Nanobody substitutions against an AraC family transcriptional regulator

The starting design was a 124-residue nanobody that had no reliably modelled position on its target, an AraC family transcriptional regulator from Pseudomonadota. Every structure and binding outcome described here was calculated, and none was measured.

Target: MSPLLRELIRAFGALPAEYDEQGPGGRLAAVLLDQVAAAPTLGLMLPLPQEPRLRQICEALEAEPDSREGLAAWSARLGCTERTLARLFRQHTGLNFRLWRQRLRLISALPLLEAGERVTDVAIACGYDSVSAFIASFREHFGATPGEFAGERGMGE

Starting nanobody: QVQLVESGGGLVQAGGSLKVSCAASGRLFFLYHMAWFRQAPGKEREFVSGILWSGKTYYADSVKGRFTISRDNTKNTVSLQMDSLKPEDTAVYYCAATPGGFRSLRKPSKQIYWGQGTQVTVSS

Predicted starting complex, target first:
Amino acid sequence: MSPLLRELIRAFGALPAEYDEQGPGGRLAAVLLDQVAAAPTLGLMLPLPQEPRLRQICEALEAEPDSREGLAAWSARLGCTERTLARLFRQHTGLNFRLWRQRLRLISALPLLEAGERVTDVAIACGYDSVSAFIASFREHFGATPGEFAGERGMGE
Amino acid sequence: QVQLVESGGGLVQAGGSLKVSCAASGRLFFLYHMAWFRQAPGKEREFVSGILWSGKTYYADSVKGRFTISRDNTKNTVSLQMDSLKPEDTAVYYCAATPGGFRSLRKPSKQIYWGQGTQVTVSS
């Protein structure tokens, strides 16, 4: 994720739910929307491979996030070895398959938090065993806590 | 809380066209998968069409080639253009949303937010 996008997400989360669209908050929202419109949104936050076989896998996971299919199942379907897919996945995304899936889940937390869902409910929905683990992963990836992103700075007090 | 409001339903003759639209609240609409489901009387809610946050589209076999889904992330809307309508397309059409990368697009039980529905009636 680019440093610019990371800071825009953090700053956007600090805005009140109703902000002056003609003021600094409105300008921030406009810049964020321009960044989204200028490139595929997922590609700004998660490395998306251009390799056709890997694209097929990533698109399937995006459409069916509940899928239990690992690289072994995909290797059989695509006619290559699991070792080959794992190597290509890391080569083209910089992430192993497990980490790539984990990041997809963290990114999906953003709209839930913006919509006002409780951090504890979001953590469970993202598959975390504890709220603390979710907060740590979210902060490491986005540079802000879920509470800071949602604009509820006193939530953890 | 994300709110979804459908519009554009109505009565149309077989062979006609109709466009239904869904307006969504929230600043991060661009991170949602959006879908249309429908439910005819006495039947279970079924998937009609979906559009991922990436823009990739999916259609149920029964509507492929006749229906076109689109989204406008600047207006927070998703639309379903329905052409060559048949009486069996008669149903309440629901807009649904789930965050990208987290929920299955096609399964009603996996959607997080639902609209109230809009009636589409296709007469013979």

Residues are numbered sequentially along each chain, without an antibody numbering scheme. Each step altered the working design, the best nanobody up to that point. Target residues are always identified as such.

Step 1. G26A and L31I added a methyl group at one CDR1 position and moved a side-chain branch closer to the backbone at another. Neither original residue had an assignable partner. The variant was predicted to bind worse. Its placement remained uncertain, and the effects of the two substitutions could not be separated.

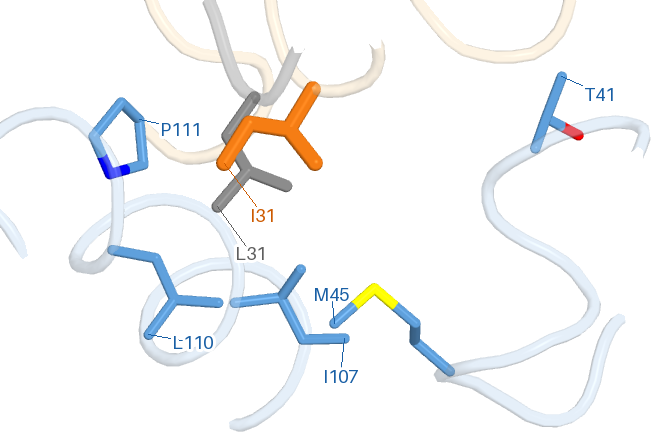
L31I near target M45, I107, L110 and P111, with the old side chain gray, the new one orange and target residues blue. Only one of the repeated predictions is pictured each time, with dashes for its possible hydrogen bonds; the text counts only contacts that most of the models share.

Step 2. Y32E and H33F put an acid and a nonpolar ring into CDR1, replacing two polar aromatics whose contacts were unknown. The pair was predicted to be damaging. No dependable binding mode emerged to explain why.

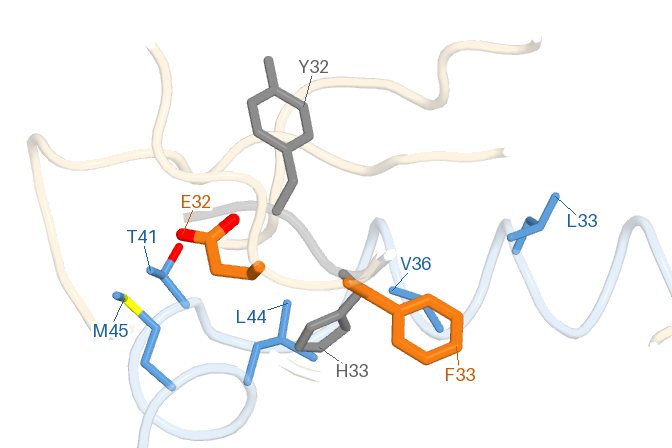
Y32E and H33F near target L33, V36, L44 and M45, with the old binder laid onto the new pose.

Step 3. R27F exchanged a positive charge for a ring in CDR1, while F102A removed a ring from CDR3. Neither old side chain had a defined partner. These substitutions were predicted to be tolerated, with no real gain, and the working design stayed unchanged. The nanobody still had no settled position.

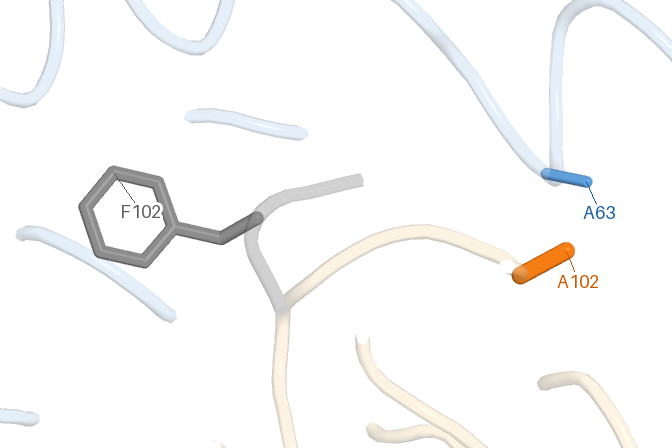
F102A beside target A63, with the old binder laid onto the new pose.

Step 4. R27F came again, this time with L31H, which replaced an unplaced CDR1 leucine with a polar ring. Predicted binding was worse, and the pose stayed unresolved. Since R27F had been tolerated in step 3, suspicion fell on the histidine, although neither substitution was tested alone.

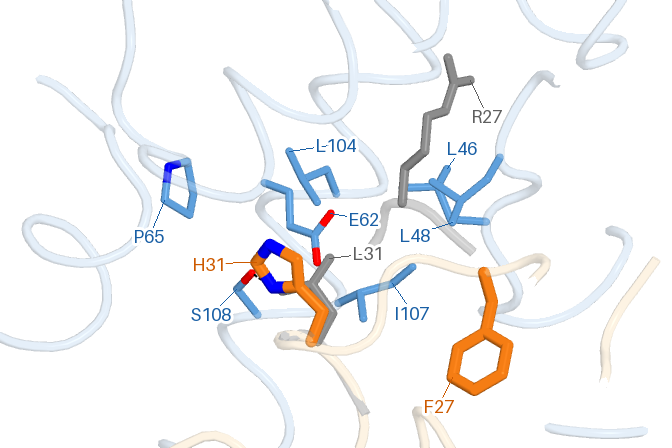
L31H and R27F with target L46, E62, L104 and I107, the old binder laid onto the new pose.

Step 5. G101L gave a bulky side chain to a CDR3 glycine with no established contacts. This was predicted to be damaging. There was no trustworthy interface to inspect, but glycine allows backbone angles that leucine disfavors, and the loop may have needed that freedom.

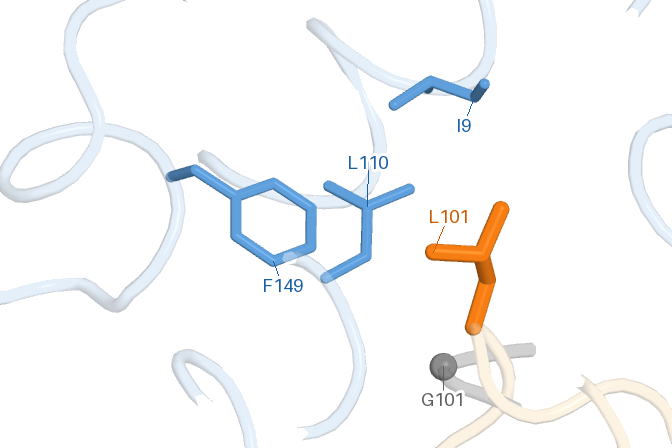
G101L with target I9, L110 and F149, the old binder laid onto the new pose.

Step 6. L28D swapped a CDR1 leucine, its surroundings undetermined, for a small acid. The resulting nanobody was predicted to bind worse and again could not be placed securely. Aspartate is costly to remove from water, so the result would fit a position that needed a hydrophobic side chain.

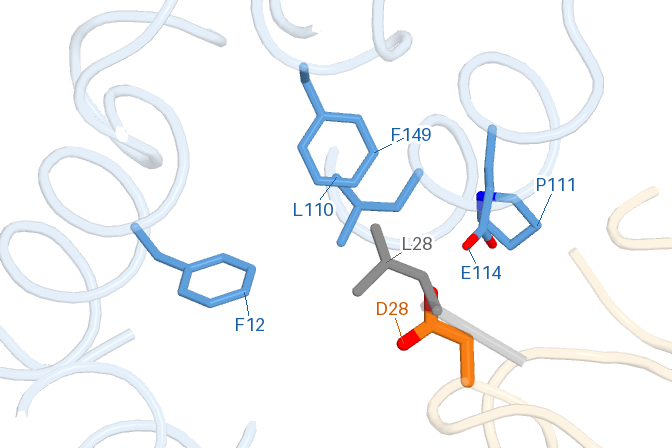
L28D among target F12, L110, P111, E114 and F149.

Step 7. F30L in CDR1 and W53S in CDR2 replaced two large aromatics, neither with a known partner. The prediction was for worse binding. The loss of nonpolar surface was a plausible cause, though no firm pose showed which ring mattered.

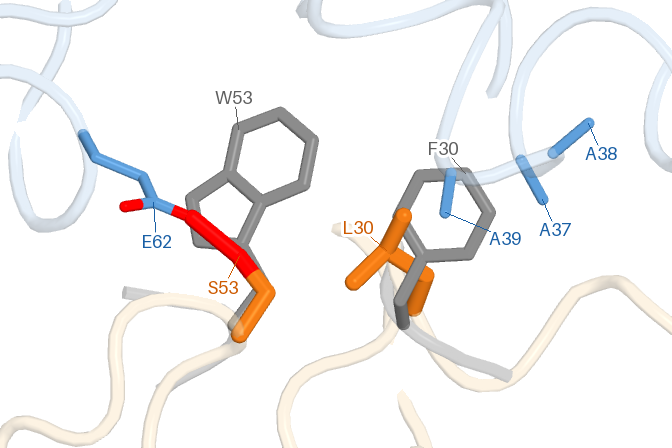
F30L and W53S with target A37, A38, A39 and E62, the old binder laid onto the new pose.

Step 8. L28I reshaped the CDR1 leucine, and P99Y replaced a CDR3 proline with a large aromatic. The contacts of both original residues were undefined. Together they were predicted to be damaging. The docking remained ambiguous, and either the altered branching or the loss of proline's rigidity could have been responsible.

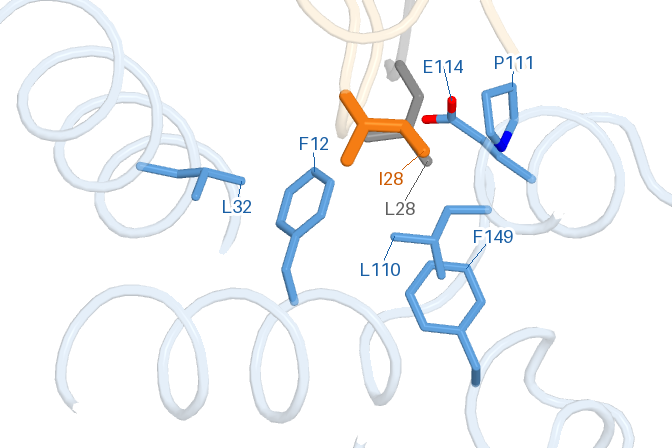
L28I among target F12, L32, L110, P111, E114 and F149.

Step 9. L52R introduced a long, positive side chain into CDR2, where the leucine had no identifiable partner. The arginine variant was predicted to bind worse. Leucine was thus the favored residue of the two, but no reliable contacts said why.

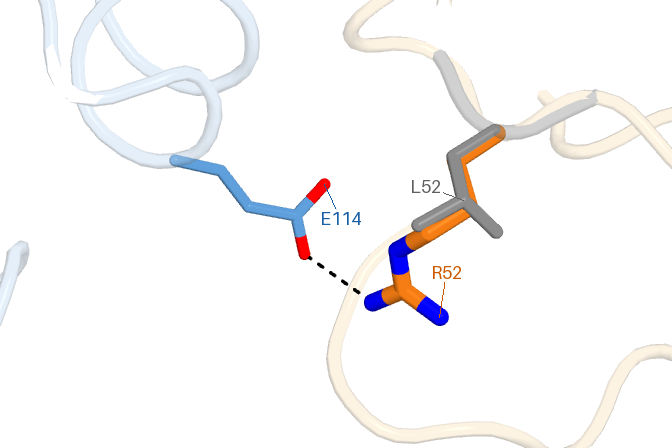
L52R near target E114, with the old binder laid onto the new pose.

Step 10. L31N changed the still unplaced CDR1 leucine to an amide of similar size. This single substitution was predicted to be damaging, and it left the pose in doubt. Isoleucine, histidine and asparagine had now all appeared here in poorer variants, suggesting that both leucine's shape and its hydrophobicity counted, though only asparagine was tried alone.

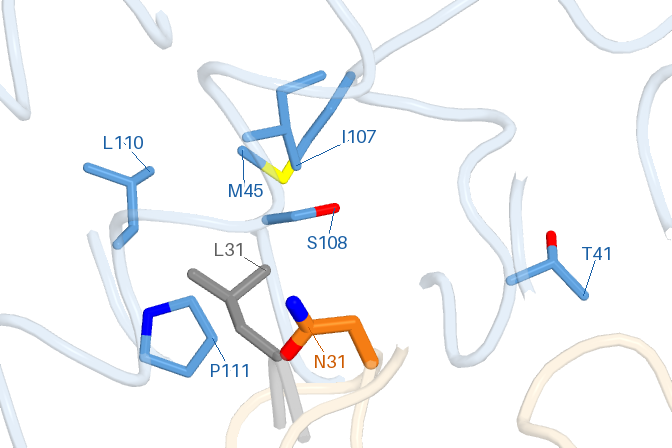
L31N near target M45, I107, S108, L110 and P111.

Step 11. P99R and G100D placed opposite charges side by side in CDR3, at positions without assigned contacts. Binding was predicted to be worse. No clear interface formed, but removing a proline and a glycine together could well have changed the loop's preferred shape.

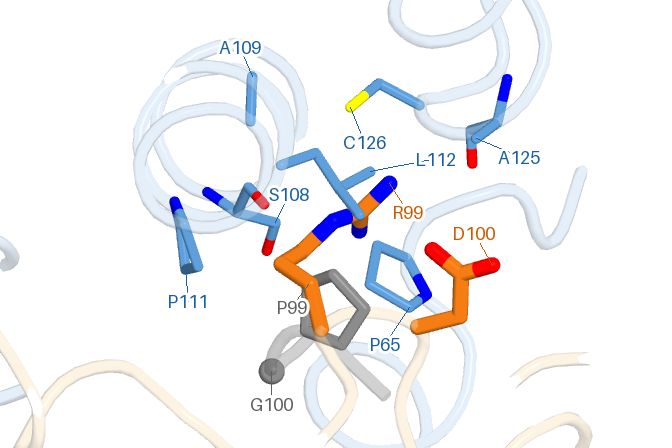
P99R and G100D near target S108, A109, P111 and L112.

Step 12. R27N in CDR1 and F102I in CDR3 put smaller side chains at two positions whose partners were unknown. The variant was predicted to bind about as well as the working design and was not carried forward. As in step 3, these positions seemed permissive while the nanobody lacked a definite seat.

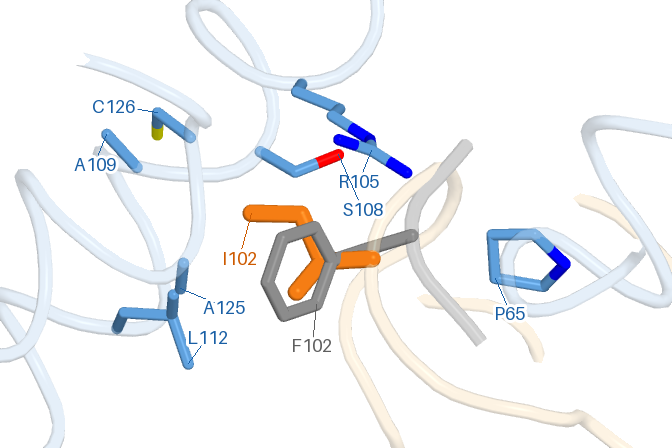
F102I near target R105, S108, A109 and L112.

Step 13. K56L in CDR2 and F102L in CDR3 replaced a lysine and a phenylalanine, neither with a defined partner. The pair was predicted to be advantageous and became the working design. The nanobody could now be placed: L56 lay against target E59, while L102 rested on target A63 and made a backbone-to-backbone hydrogen bond with it. Leucine can pack against the methylene groups of a glutamate, which may explain its fit there. Neither substitution could be credited individually.

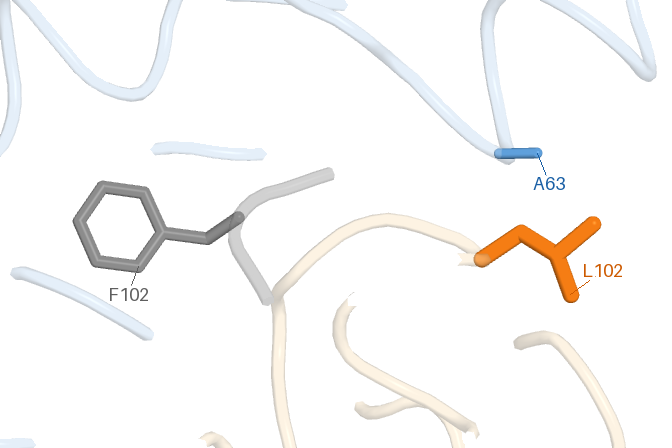
F102L beside target A63, with the old binder laid onto the new pose.

Step 14. I112F enlarged a CDR3 residue that only grazed target L112, A115 and E117. The variant was predicted to bind better and was carried forward. F112 itself made no persistent target contact, but the nanobody shifted. The backbone of Q1 gained a hydrogen bond to the backbone of target A115, and the backbones of R27 and L28 bonded to target E114. Meanwhile, L102 lost its contacts with target A63, and R103 lost a salt bridge to target E64. The benefit was presumably indirect, perhaps arising from how the ring supported the loops.

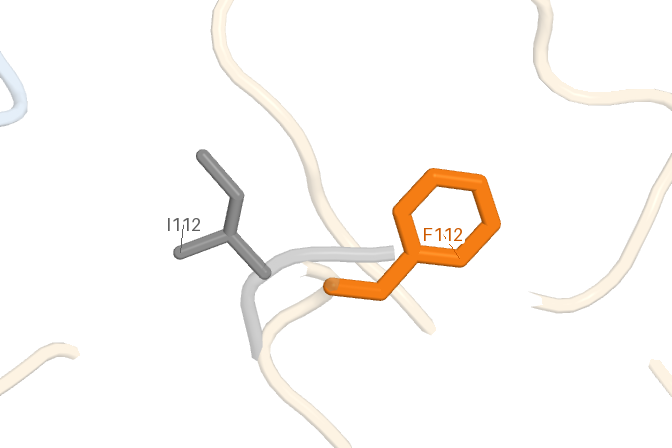
I112F, with the old binder laid onto the new pose and no target residue close enough to draw.

Step 15. S54T added a methyl group to a CDR2 serine that hydrogen-bonded to target E62 through both side chain and backbone. K107D reversed the charge of a CDR3 residue with no lasting target contact. The combination was predicted to be advantageous and became the working design. T54 lost the backbone bond but kept the side-chain bond and packed against target E62, while D107 had no stable partner. The pose moved again, bringing F30 onto target L33, W53 onto target L46 and framework N73 onto target A37. The Q1 and R27 backbone bonds from step 14 were lost, as was packing between L28 and target P111. The new packing may have outweighed those losses, though a contribution from the charge reversal could not be excluded.

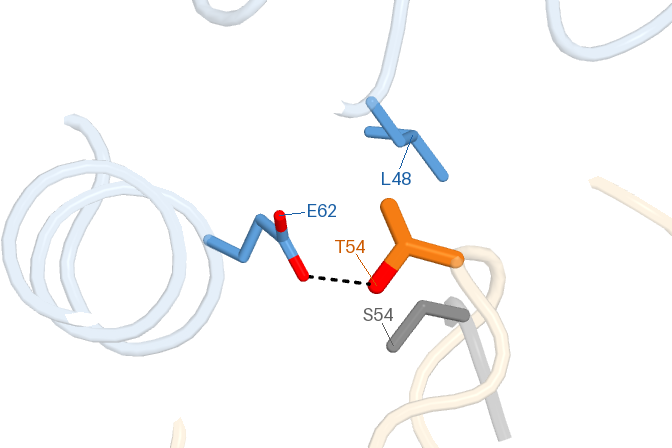
S54T beside target L48 and E62.

Step 16. R27Y replaced a CDR1 arginine that packed against target F12 and Y19, hydrogen-bonded to the backbone of target F12 and formed a salt bridge with target E114. T54V removed the CDR2 hydroxyl that bonded to target E62. This variant was predicted to bind far worse. Y27 kept the aromatic packing and bonded to target E114 through its backbone, but the salt bridge and the bond to target F12 were gone. V54 touched target L42 and E62 without a hydrogen bond. As the nanobody shifted, W53 reached target L104 and T74 reached target A37, while L28, F30 and L31 lost contact with target F12, L33 and I107, respectively. The polar bonds had probably helped hold this hydrophobic packing in register. Replacing R27 had been tolerated in steps 3 and 12, so either its importance depended on the settled pose or T54V caused much of the loss.

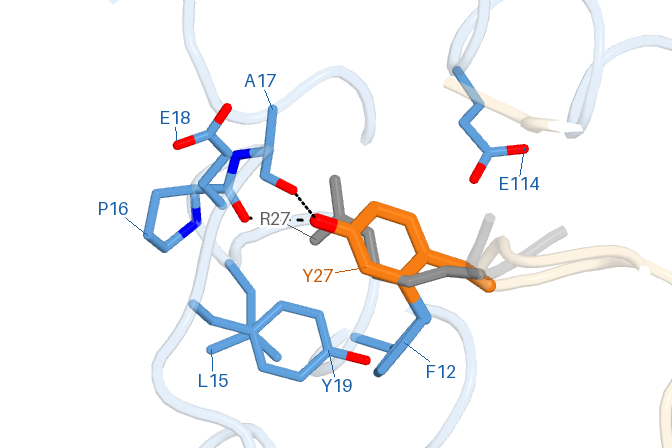
R27Y near target F12, L15, P16, Y19 and E114.

The best design overall came from step 15 and carried S54T, K56L, F102L, I112F and K107D. It was predicted to bind far better than the starting nanobody, with a confidently modelled interface.

Final nanobody: QVQLVESGGGLVQAGGSLKVSCAASGRLFFLYHMAWFRQAPGKEREFVSGILWTGLTYYADSVKGRFTISRDNTKNTVSLQMDSLKPEDTAVYYCAATPGGLRSLRDPSKQFYWGQGTQVTVSS

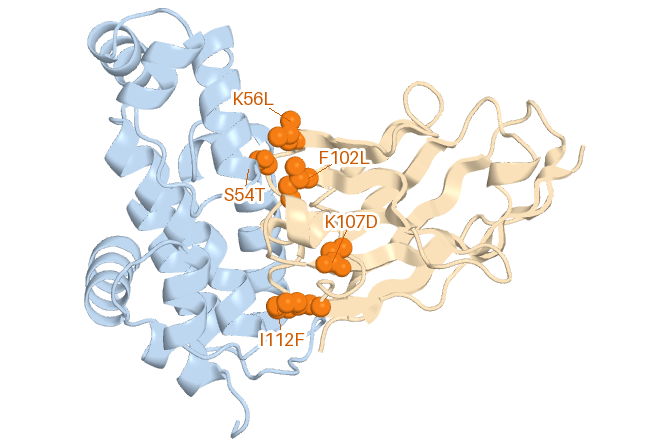
The final complex, with the target pale blue, the binder pale orange and side chains that differ from the start shown as orange spheres.

The predictions favored a hydrophobic CDR1 laid across the target's helices. In the final model, L28 met target F12, L110, E114 and F149; F30 met target L33, V36 and M45; and L31 met target I107, L110 and P111. Y32 and P99 also covered target P111, and W53 lay against target L46 and I107. Leucines at 56 and 102 packed on target E59 and A63, and F112 in this model reached target L112, A115 and E117.

Polar anchors accompanied that packing. The modelled site favored arginine at 27 for target E114 and the backbone of target F12, and a small hydroxyl-bearing residue at 54 for target E62. R103 was again paired with target E64, and L102 again bonded to the backbone of target A63.

The predictions argued against aspartate at 28, asparagine at 31, arginine at 52 and leucine at 101, each tried alone before a pose was established. Paired substitutions also cautioned against shrinking F30 and W53, replacing P99, or giving up the polar groups at 27 and 54 together.